# Antibody variants against a helix-turn-helix protein

The starting design is an antibody Fv that sits against an arginine-rich helix and adjoining loop of its target, a helix-turn-helix type 11 domain-containing protein. All structures and binding effects are computed, not measured.

Target: MRISKSFSVLCSYGMISNLKLSSTDIRIYLYLKFRWQFFHSKGSEFCESTTTISEEVGVSERTVRRSMGKLEELGYLEVVNRPGKTSLYITKDEVAIK

Starting design: VH: QVQLQESGPGLVKPSETLSLTCTVSGFPISKADWHWVRQAPGKGLEWLGVIDDALGIDYNTPFTSRLTISVDTSKNQFSLKLSSVTAADTAVYYCARDQSSILDHWGQGTLVTVSS VL: EIVLTQSPDFQSVTPKEKVTITCRASQSVADYLHWYQQKPDQSPKLLIKHANQLESGIPSRFSGSGSGTDFTLTINSLEAEDAATYYCQQVLSDISTFGQGTKLEIK

Antibody residues carry the prefix H: (heavy) or L: (light), and target residues have none. Numbering is sequential along each chain.

At the target's loop, H:D33 and H:D53 hydrogen-bond to S60, and H:D53 rests against V59. Along the helix, H:D52 forms a salt bridge with R66, H:D58 with R62 and R66, and L:D94 with R65. H:V50 lies against R62, H:A54 meets T63, and H:S101 hydrogen-bonds to E61.

## L:D94P

What does proline do in CDR-L3?

It is predicted to improve binding, and this mutant becomes the current lead. The R65 salt bridge goes, the backbone hydrogen bond to R62 stays, and the L:V91 backbone now bonds to R65. Proline may hold the loop in a useful shape.

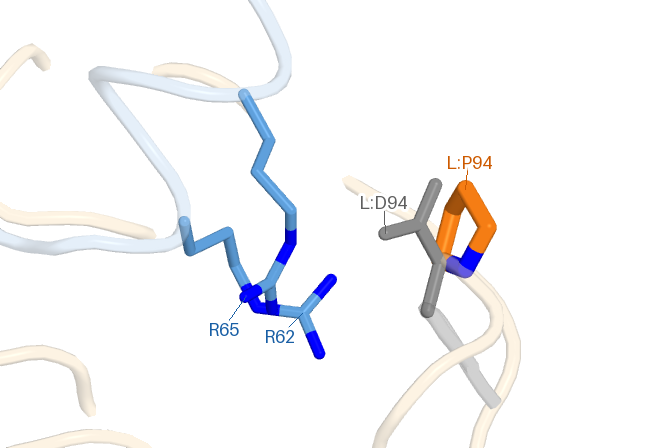
L:D94P beside R62 and R65, with the old side chain gray, the new one orange and target residues blue. The close-ups each come from a single predicted structure, whose polar contacts are dashed; the text counts only contacts that most of the models share.

## H:S101D and L:Y32K

How do new charges in CDR-H3 and CDR-L1 fare?

The calculation favors the pair, and both carry forward. H:D101 trades the E61 hydrogen bond for an R65 salt bridge, which may outweigh repulsion from E61. L:Y32 only grazes the target, and its replacement makes no lasting contact. The L:V91 bond to R65 disappears.

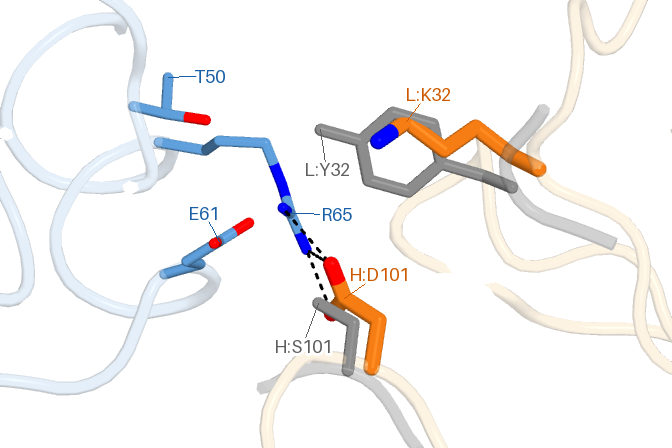
H:S101D and L:Y32K with T50, E61 and R65.

## H:D33G

What follows from glycine in CDR-H1?

Binding is predicted to be greatly impaired, so the current lead stays. Without a side chain, the position loses its S60 hydrogen bond and its packing against R62. H:D53 also slips off V59.

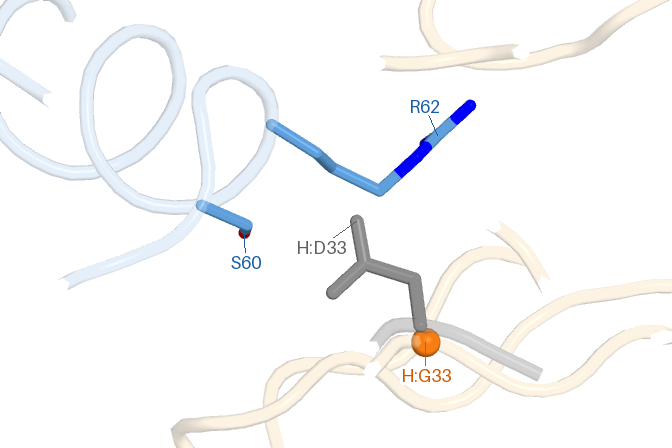
H:D33G with S60 and R62.

## H:G56D

How does another aspartate affect CDR-H2?

The calculation strongly disfavors it. Glycine only brushes R66, whereas aspartate packs against it and forms a salt bridge, but H:A54 loses contact with T63. The contacts hardly explain so large a penalty; the loop may need glycine's backbone freedom.

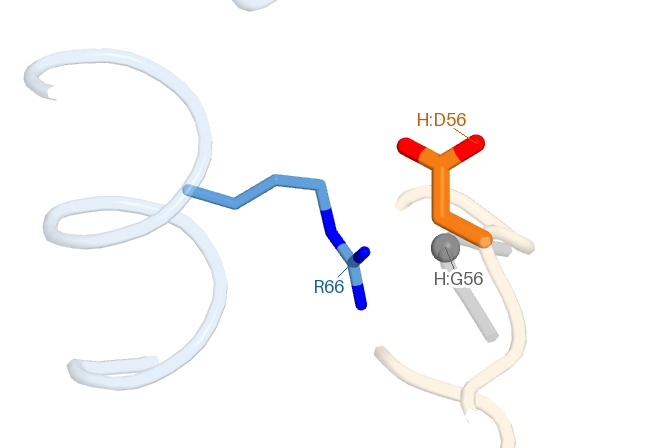
H:G56D beside R66.

## H:D33N and L:V91N

What happens with asparagines in CDR-H1 and CDR-L3?

Together they are predicted to stabilize the complex, and both join the current lead. H:N33 keeps the S60 and R62 contacts. Where valine has no stable partner, L:N91 hydrogen-bonds to R62 and, through its backbone, to R65. L:K32 now pairs with E61, though near the positive R65, while H:D52 and H:D53 lose packing against R62 and V59, respectively. The added polar contacts may explain the gain, but neither mutation is tested alone.

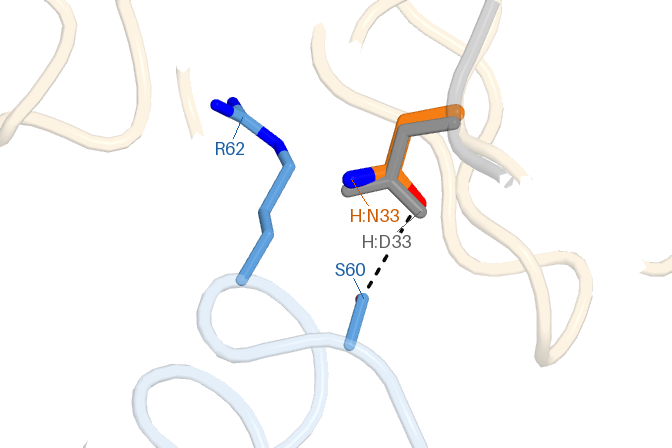
H:D33N with S60 and R62.

## H:D53T and L:P94E

How does threonine in CDR-H2 combine with glutamate in CDR-L3?

This mutant is predicted to destabilize the complex markedly. Threonine still bonds to T63 and the S60 backbone, but loses the S60 side-chain bond and packing, and H:A54 leaves T63. L:E94 retains the backbone bond to R62. A poorer fit at S60 or a looser CDR-L3 could be responsible.

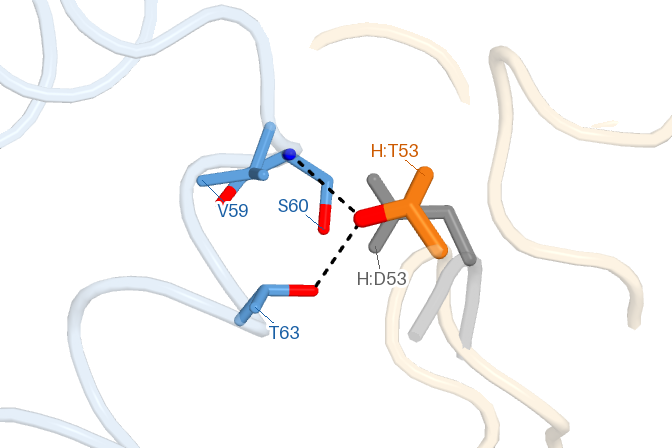
H:D53T with V59, S60 and T63.

## H:D53T and H:D101Q

What if that threonine comes with glutamine in CDR-H3?

The pair is heavily disfavored by the calculation, and no reliable binding mode emerges. Disturbing H:D53's bonds to S60 while removing the charge that pairs with R65 is a plausible cause.

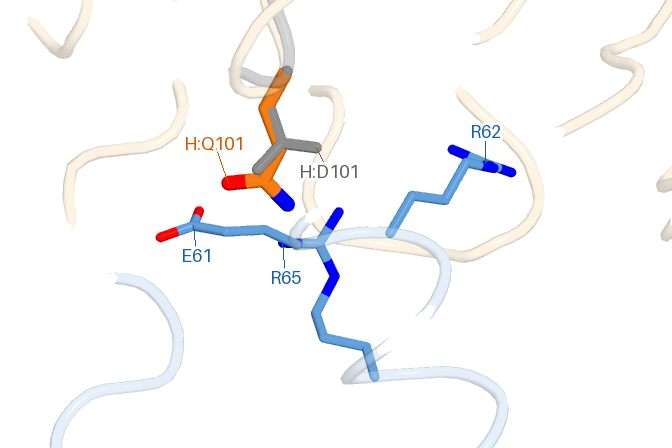
H:D101Q laid onto the earlier design's pose, with E61, R62 and R65.

## H:I57T

Does a smaller, polar residue here in CDR-H2 matter?

Predicted binding is essentially unchanged, and the mutation is not kept. Isoleucine scarcely reaches R66, while threonine hydrogen-bonds to it through the backbone, apparently with little net benefit.

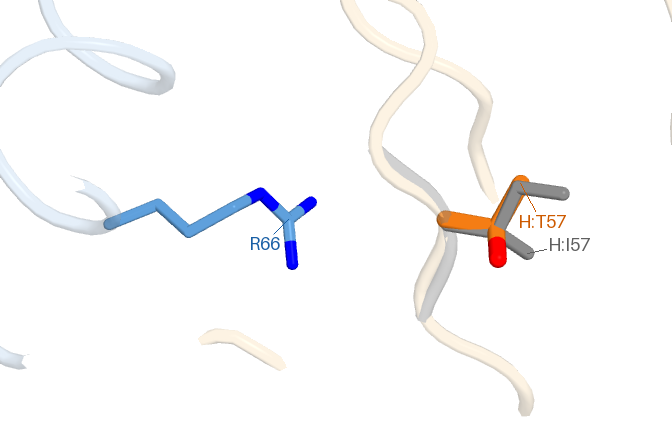
H:I57T beside R66.

## H:D52K and H:G56P

What do lysine and proline do to CDR-H2?

They are predicted to impair binding severely, leaving the antibody's placement uncertain. In the current lead, H:D52 bonds to T63 and pairs with R66, which lysine would probably repel. Proline may also distort the loop where glycine skims R66.

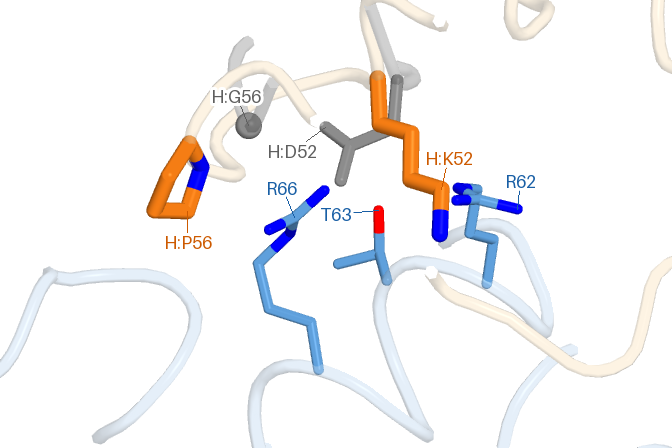
H:D52K and H:G56P laid onto the earlier design's pose, with R62, T63 and R66.

## H:D101S and L:K32R

How does restoring the CDR-H3 serine fare alongside arginine in CDR-L1?

A large destabilization is predicted. The salt bridges from H:D101 to R65 and from L:K32 to E61 vanish, as does the L:N91 bond to R62. L:R32 remains near R65, so repulsion probably persists without compensation.

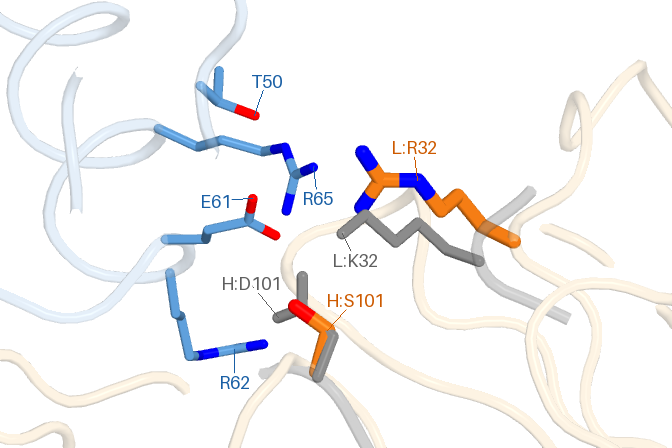
L:K32R and H:D101S with T50, E61, R62 and R65.

## L:N91D and L:P94L

What comes of aspartate and leucine in CDR-L3?

The calculation disfavors them by a wide margin. Yet L:D91 turns the R62 hydrogen bond into a salt bridge, L:L94 adds packing against R62 and R66, and the backbone bonds survive. These contacts do not explain the result, though losing proline's rigidity might.

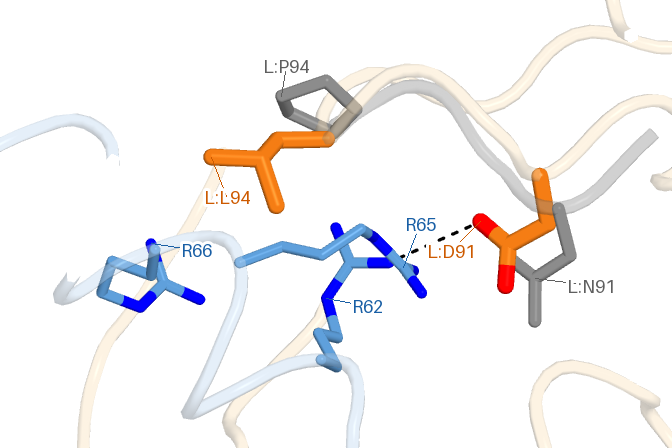
L:N91D and L:P94L with R62, R65 and R66.

## H:D53N and H:D58T

What is the effect of neutralizing these CDR-H2 aspartates?

It is predicted to impair binding. H:N53 preserves the hydrogen bonds to S60 and T63 and adds contact with V59, while H:D52 gains packing against R62 and T63. H:T58, however, loses the salt bridges to R62 and R66, the likelier source of the penalty.

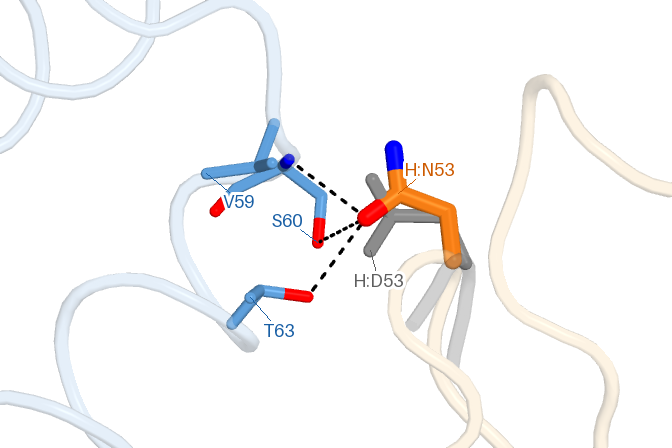
H:D53N with V59, S60 and T63.

## H:N33R and H:D53L

How do arginine in CDR-H1 and leucine in CDR-H2 fare?

The complex is predicted to be far less stable, and its geometry is unresolved. Both replaced residues hydrogen-bond to S60. Leucine's side chain cannot, and arginine may crowd and repel R62.

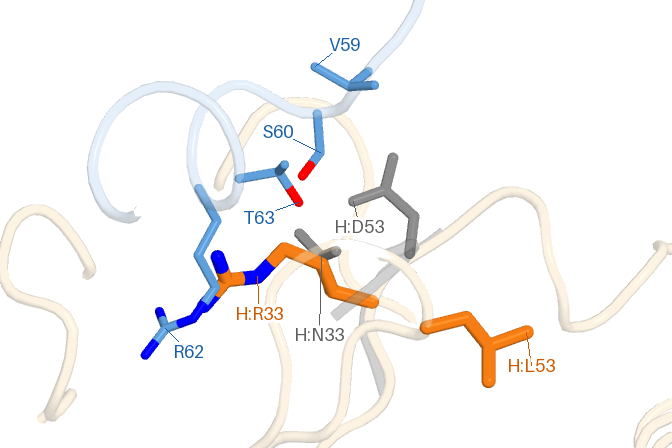
H:D53L and H:N33R laid onto the earlier design's pose, with V59, S60, R62 and T63.

## H:V50Q and L:I95W

What about glutamine in CDR-H2 with tryptophan in CDR-L3?

This mutant is strongly disfavored by the calculation, which yields no dependable arrangement. In the current lead, H:V50 presses against R62 and L:I95 lightly touches it, so larger residues may leave that arginine too little room.

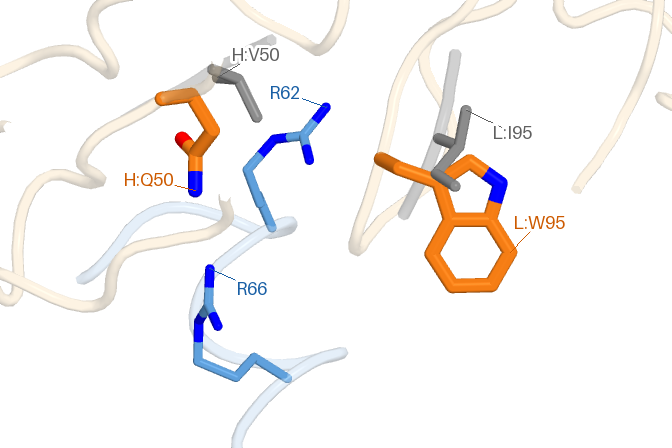
H:V50Q and L:I95W with R62 and R66.

## H:D52N and H:D101E

How do conservative mutations in CDR-H2 and CDR-H3 play out?

They are predicted to impair binding sharply. H:N52 loses the R66 salt bridge and T63 hydrogen bond, and H:A54 parts from T63. H:E101, still near E61, keeps the R65 salt bridge and adds a bond to the R62 backbone. This points to H:D52N, without isolating it.

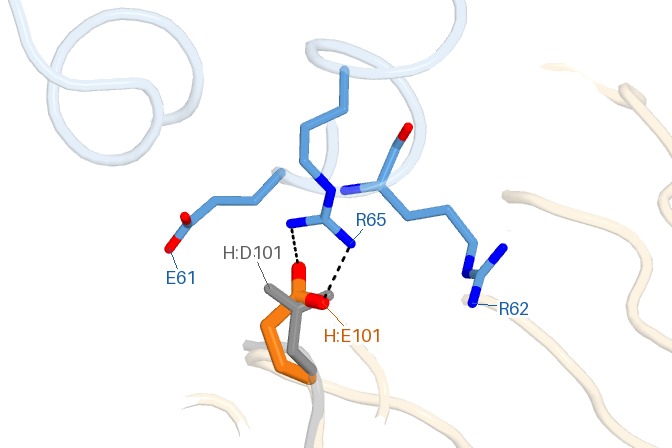
H:D101E with E61, R62 and R65.

## H:D53Y and L:I95F

What happens when CDR-H2 and CDR-L3 each take an aromatic ring?

The rings are predicted to destabilize the complex greatly, and the mutant cannot be placed reliably. Tyrosine may not fit where aspartate bonds to S60 and T63, and phenylalanine may crowd R62, which isoleucine only grazes.

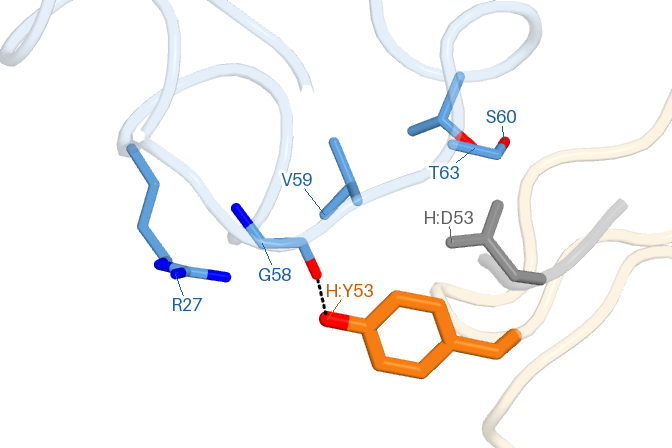
H:D53Y with R27, G58, V59, S60 and T63.

## What this target wants from a binder

The best design of the series carries H:D33N, H:S101D, L:Y32K, L:V91N and L:D94P. The calculation strongly favors it over the start, with moderate confidence in the modelled interface.

Final design: VH: QVQLQESGPGLVKPSETLSLTCTVSGFPISKANWHWVRQAPGKGLEWLGVIDDALGIDYNTPFTSRLTISVDTSKNQFSLKLSSVTAADTAVYYCARDQSDILDHWGQGTLVTVSS VL: EIVLTQSPDFQSVTPKEKVTITCRASQSVADKLHWYQQKPDQSPKLLIKHANQLESGIPSRFSGSGSGTDFTLTINSLEAEDAATYYCQQNLSPISTFGQGTKLEIK

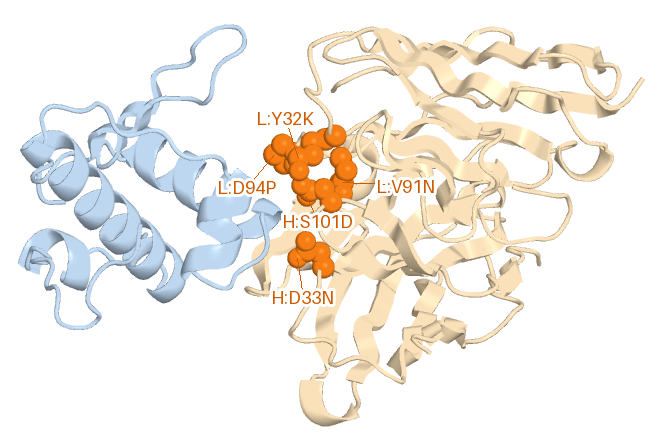
The final complex, with the target pale blue, the binder pale orange and side chains that differ from the start as orange spheres.

The predictions favor aspartates facing the helix's arginines: H:D52 at R66, H:D58 at R62 and R66, and H:D101 at R65, with L:K32 meeting E61. Around S60 and T63, they favor short hydrogen-bonding side chains, H:N33 and H:D53, beside the small H:A54. R62 appears suited to compact H:V50, neutral polar L:N91 and the backbone of L:P94, while L:L92 packs against R65.

They disfavor removing the salt-bridging acids, stripping the side chain from H:33, replacing H:G56, and adding bulk near S60 or R62, although much of this evidence comes from paired mutations. Extra salt bridges alone do not ensure better predicted binding, probably because loop shape matters too.